Designing a minibinder for a bacterial DUF1572 protein

A tryptophan near the end of the target chain is the landmark of this largely helical site. The target is a bacterial DUF1572 domain-containing protein, and the binder is a 70-residue miniprotein. All structures and outcomes here come from prediction, not measurement.

Target sequence: MNAGHVFLEDARAQFKKYKNMAERAMAQVSDEDLFREATESGNSMAIIAKHMAGNMCSRWTDFLTTDGEKETRNRDDEFEMEPNWSRKDVLAYWETGWERLFEAVNPLMPSDLARTVTIRGEDHLVLVAISRQLTHYASHVGQIILLARSFTGKDWESLSIPRGQSEEFNAQYWGSRKASRPDFQA

Starting binder: MSDFDLDNLSEEEEIDFLMMLMLRPKLVLYFSAQGVKSDEDYEKEFIAYMKKNGYSEKIIKLAKKFFKSL

Each mutant carries several binder substitutions and is compared with the running best, initially the starting design.

What happens with S2H, M19W, P25M and G54Y? Result: predicted affinity decreases sharply. The model cannot place this mutant reliably. Originally, binder Met19 lies against target Trp174 and Pro25 against target Leu134 and Thr135, while Ser2 and Gly54 make no lasting contact. Larger side chains may crowd the interface, but no single substitution can be blamed.

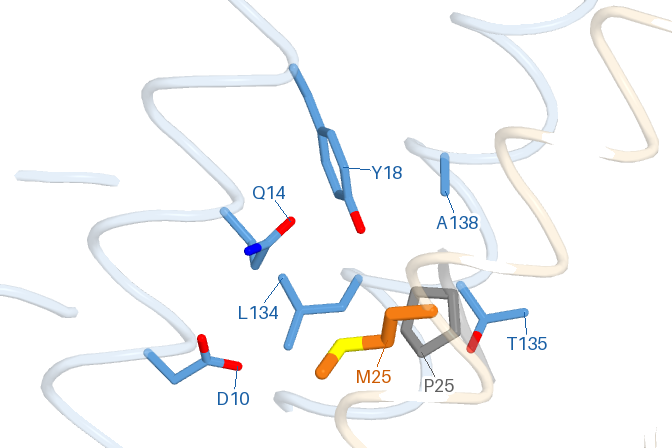
P25M near target Tyr18, Leu134 and Thr135, with the old side chain gray, the new one orange and target residues blue. Only one of the repeated predictions is pictured each time, with dashes for its possible hydrogen bonds; the text goes by what most predictions agree on, which may be fewer bonds.

What about M19A and P25A? Result: the ranking hardly moves. Binder Ala19 still touches target Trp174, and Ala25 keeps target Leu134 while losing Thr135. Binder Asp16 gains a salt bridge to target Lys178. Neither the long methionine nor the proline ring seems essential, though this mutant is not kept.

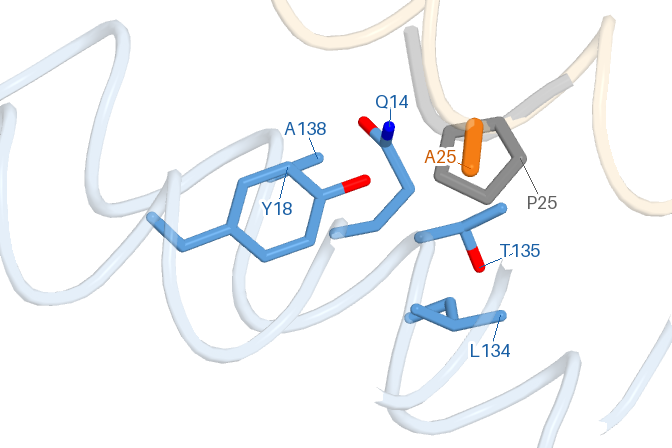
P25A beside target Leu134, Thr135 and Ala138.

How do M19K and Y49W fare? Result: predicted affinity increases, giving a new running best. The binder shifts on the target, and neither new side chain holds a steady contact, whereas Met19 touched target Trp174 and Tyr49 touched target Pro182. Binder Arg24 also loosens against target Thr135. These losses do not explain the gain, and both substitutions carry forward together.

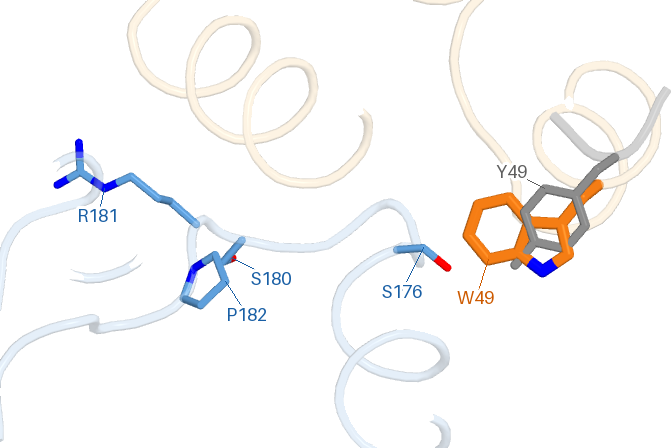
Y49W with target Ser180, Arg181 and Pro182.

What do S32A and S69Y do? Result: the pair is predicted to be harmless, and the running best stays. Binder Ser32 hydrogen-bonds to the backbone of target Ser139 and Gln143; alanine gives up those bonds but still fits against target Ser139 and Gly142. Binder Tyr69 rests on target Arg132, replacing a backbone hydrogen bond. Small size may matter more than the hydroxyl at position 32.

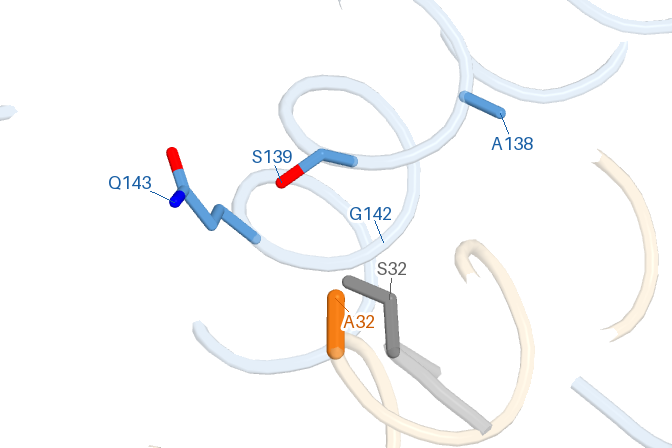
S32A facing target Ser139, Gly142 and Gln143.

How about I15E, K19S, L23H and S32L? Result: this is a much poorer predicted binder. Binder Ile15 only grazed the target, and Lys19 and Leu23 had no stable partners. Now Glu15 forms a salt bridge with target Arg177, Glu15 and Ser19 touch target Trp174, and His23 meets target Arg181. Binder Leu32, however, loses the serine's hydrogen bonds and puts a branched side chain against target Ser139 and Gly142, while Val28 loses target Ala138. Crowding at position 32 is a plausible cause.

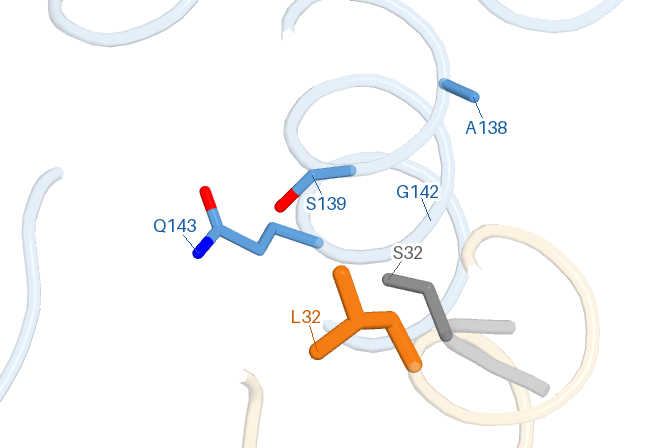
S32L facing target Ala138, Ser139 and Gly142.

What follows from L18I, M22I and K37T? Result: the mutant ranks worse. Binder Ile18 retains the leucine's partners, target Ala3, Phe7 and Leu127. Ile22 keeps target Phe7, Asp10 and a backbone hydrogen bond to Gln14, but loses Val6. Binder position 37 stays off the interface, and Pro25 slips from target Thr135. Such modest changes leave the decline largely unexplained.

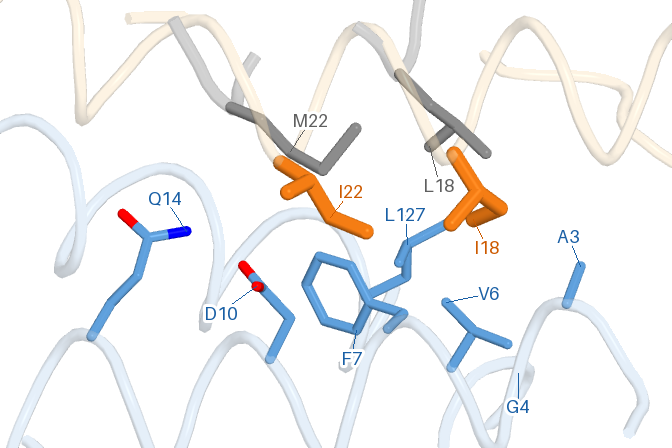
M22I and L18I around target Phe7, Asp10 and Leu127.

What about E11D, I15M, P25L and G35N? Result: the set is predicted to be very harmful. Binder Leu25 touches target Leu134 and Thr135 as proline did, Met15 and Asn35 settle on target Val6 and Leu146, and position 11 still has no partner. But the binder moves, breaking Lys26's salt bridge to target Asp10, Met22's bond to target Gln14 and Leu21's contact with target Leu127. A larger residue at 25 may be prying the helix away.

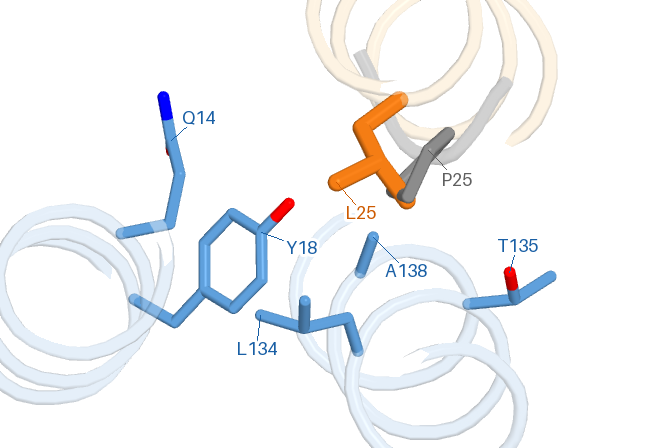
P25L among target Tyr18, Leu134 and Thr135.

How does M22I fare alongside S69Y? Result: predicted affinity is about unchanged, and neither is kept. Binder Ile22 trades the methionine's contact with target Val6 for Ala11 and Trp174. Tyr69 replaces the serine's backbone bond to target Arg132 with packing there, and hydrogen-bonds to target Glu122 and His124. A longer list of contacts need not mean a better rank.

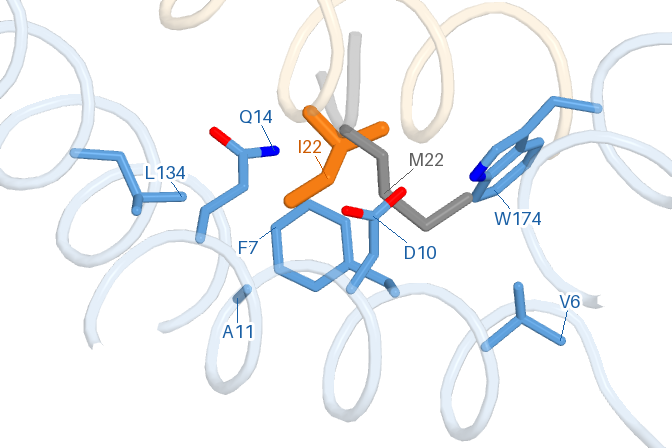
M22I near target Phe7, Ala11 and Trp174.

What happens with K19W and P25I? Result: the mutant ranks far worse. No trustworthy binding arrangement emerges. Binder Lys19 had no steady partner, whereas Pro25 nestled against target Leu134 and Thr135. Methionine, leucine and isoleucine at 25 have now all accompanied large drops, while alanine has not. That suggests limited room, although tryptophan at 19 appears in two of those mutants as well.

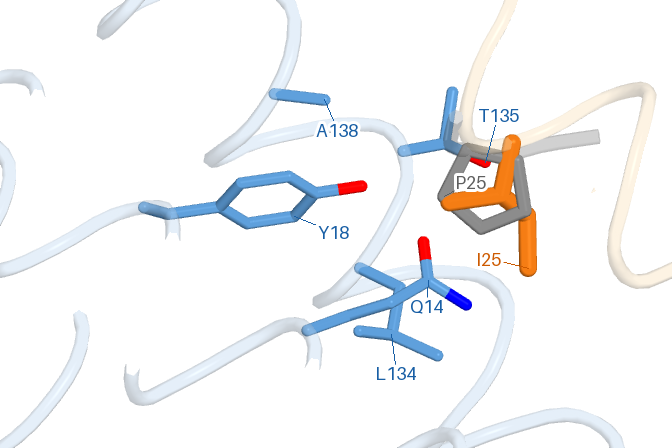
P25I next to target Tyr18, Leu134 and Ala138.

What do L18V, K19R and L29D bring? Result: predicted affinity falls steeply, and the binder's placement becomes uncertain. Binder Leu29 had filled a hydrophobic patch of target Tyr18, Met21, Ala138 and Val141, where burying an aspartate's charge should be costly. Valine at 18 may also fall short of target Ala3, Phe7 and Leu127. Neither effect can be separated from the arginine at 19.

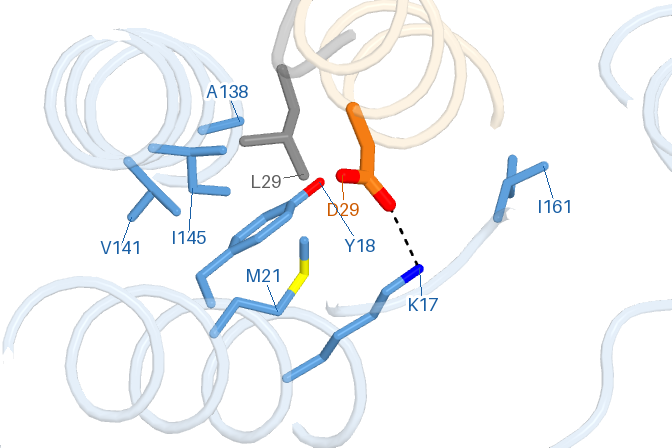
L29D at target Tyr18, Met21, Ala138 and Val141.

How do F4L, K19M, S32A and L70Q compare? Result: they make a poorer predicted binder. Binder Leu4 loses the phenylalanine's contact with target Val128, and Gln70 exchanges packing on target Arg132 and Thr135 for a backbone hydrogen bond to Arg132. Met19 regains target Trp174, and Ala32 again fits without the serine's bonds. Since S32A was tolerated earlier, suspicion falls on the other three.

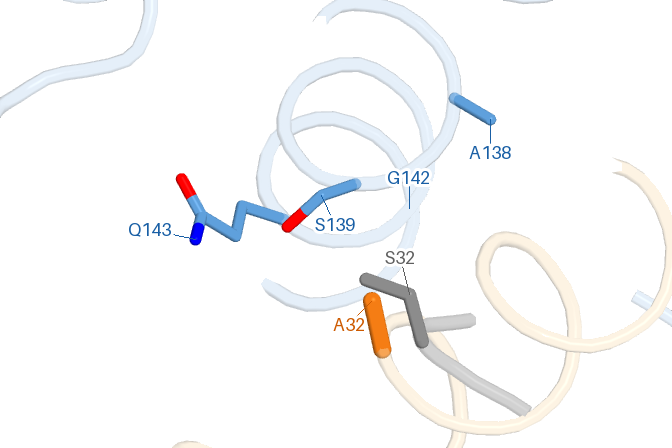
S32A alongside target Ala138, Ser139 and Gly142.

What about E11Q and L21F? Result: the pair ranks much worse. Binder position 11 makes no lasting contact either way, so position 21 is the likelier cause. Leucine lay against target Leu127, while phenylalanine meets target Ser131 instead. Binder Pro25 and Ala33 lose target Thr135 and Ile145, as though the rigid ring disturbs the helix's seating.

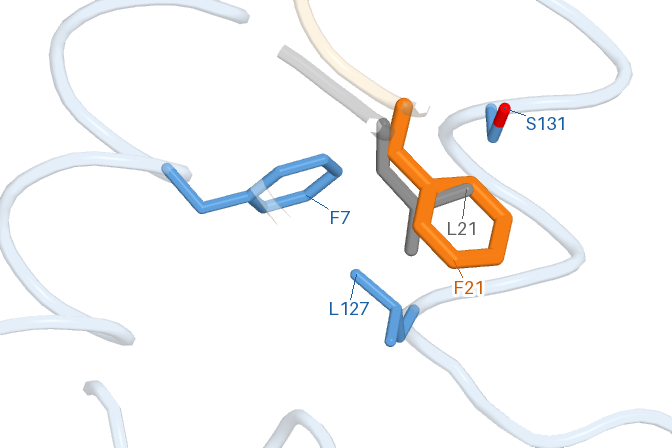
L21F with target Phe7, Leu127 and Ser131.

What comes of F4M, K26A, W49Y and N53H? Result: predicted affinity decreases. Binder Ala26 cannot make the lysine's salt bridge to target Asp10 and loses target Gln14, instead touching target Arg181 and bonding through backbone to target Tyr18. Met4 only brushes target Val128, where phenylalanine sat firmly. Tyr49 recovers target Pro182, and His53 grazes target Lys178. The lost charge pair and aromatic ring are both reasonable suspects.

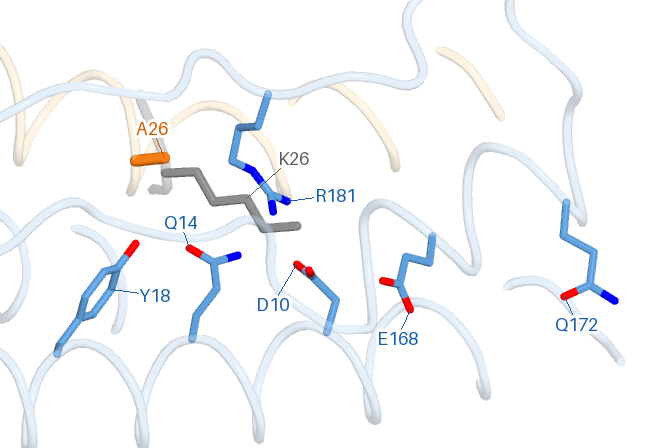
K26A near target Asp10, Gln14 and Arg181.

How do M22I, L23D and R24M fare? Result: this is a better predicted binder, and it becomes the running best. Binder Ile22 again swaps target Val6 for Ala11 and Trp174, and Leu18 now reaches that tryptophan too. Asp23, like the leucine, has no steady partner, and Met24 skims target Thr135 as arginine did. M22I brought no gain in earlier combinations, so its neighbors may contribute, perhaps by making this stretch less positive near the target's arginines.

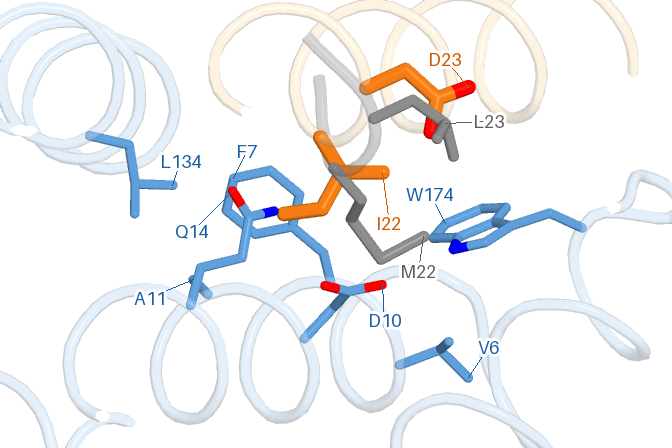
M22I and L23D with target Phe7, Asp10 and Trp174.

What happens with S2K, L18I and F66L? Result: the set is predicted to be roughly neutral and is not adopted. Binder Lys2 lies on target Leu125, which serine only brushed. Ile18 keeps target Ala3 and Phe7 but loses Leu127 and Trp174. Leu66 just grazes target Val128 and Arg132, where phenylalanine covered both and Ser131. Either the losses are tolerable or gains offset them.

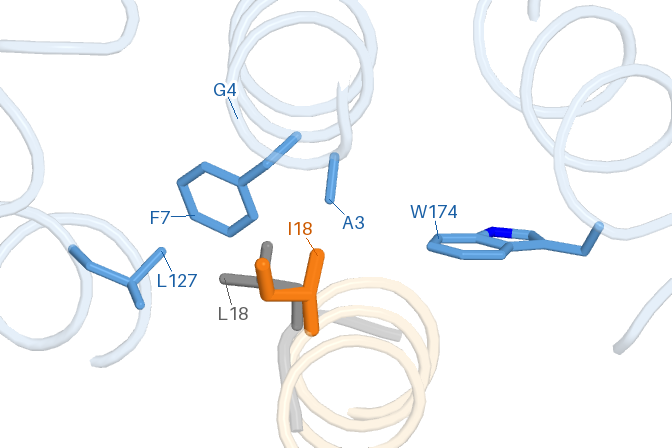
L18I among target Ala3, Phe7, Leu127 and Trp174.

What about S2K, L27K, S32A and L70Q? Result: the combination is predicted to be helpful and becomes the running best. Binder Lys2 again rests on target Leu125, and neighboring Asp3 gains hydrogen bonds to target His124 and the Leu125 backbone. Ala32 keeps its fit without the serine's bonds, position 27 has no steady partner before or after, and Gln70 touches target Arg132 more lightly than leucine. A better-anchored N-terminus may explain the gain, though no substitution is isolated.

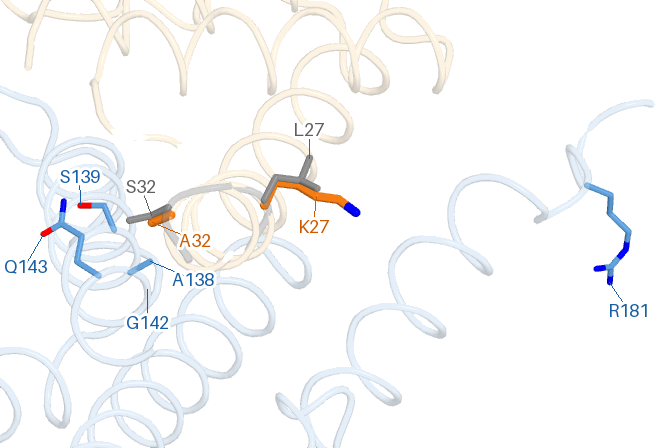
S32A and L27K with target Ser139, Gly142 and Arg181.

This mutant is the best overall, ranking far better than the start with a confidently predicted interface. It carries S2K, M19K, M22I, L23D, R24M, L27K, S32A, Y49W and L70Q.

Final binder: MKDFDLDNLSEEEEIDFLKMLIDMPKKVLYFAAQGVKSDEDYEKEFIAWMKKNGYSEKIIKLAKKFFKSQ

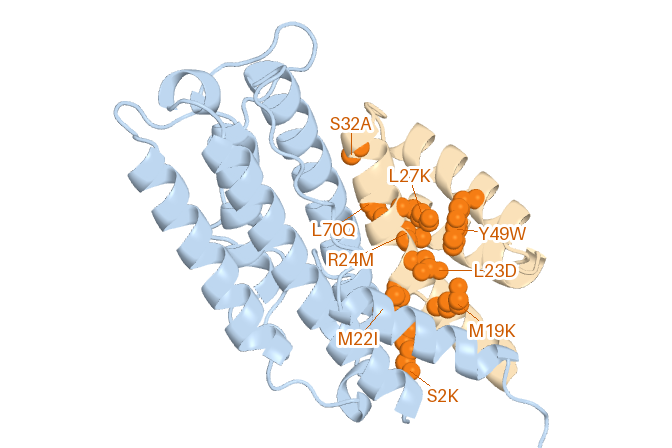
The final complex, with the target pale blue, the binder pale orange and side chains that differ from the start as orange spheres.

The predictions favor a binder whose first helix lays hydrophobic side chains along the site: Leu18 and Leu21 on target Leu127, Ile22 by target Phe7 and Trp174, and Leu29 in the patch around target Tyr18 and Val141. They favor compact residues at binder positions 25 (proline or alanine, against target Leu134) and 32 (alanine or serine, against target Gly142), and a positive charge at 26 for target Asp10. Outside that helix, the best design keeps Phe4 and Phe66 on target Val128 and hydrogen-bonds its N-terminus to target Asp123, His124 and Leu125. Binder positions 23 and 27, which lack steady partners, accept charged residues.

Because substitutions came in groups, the warnings are inferences. The predictions argue against bulk at binder positions 25 and 32, an aromatic ring at 21, tryptophan at 19, a charge at 29, and giving up Phe4 or Lys26.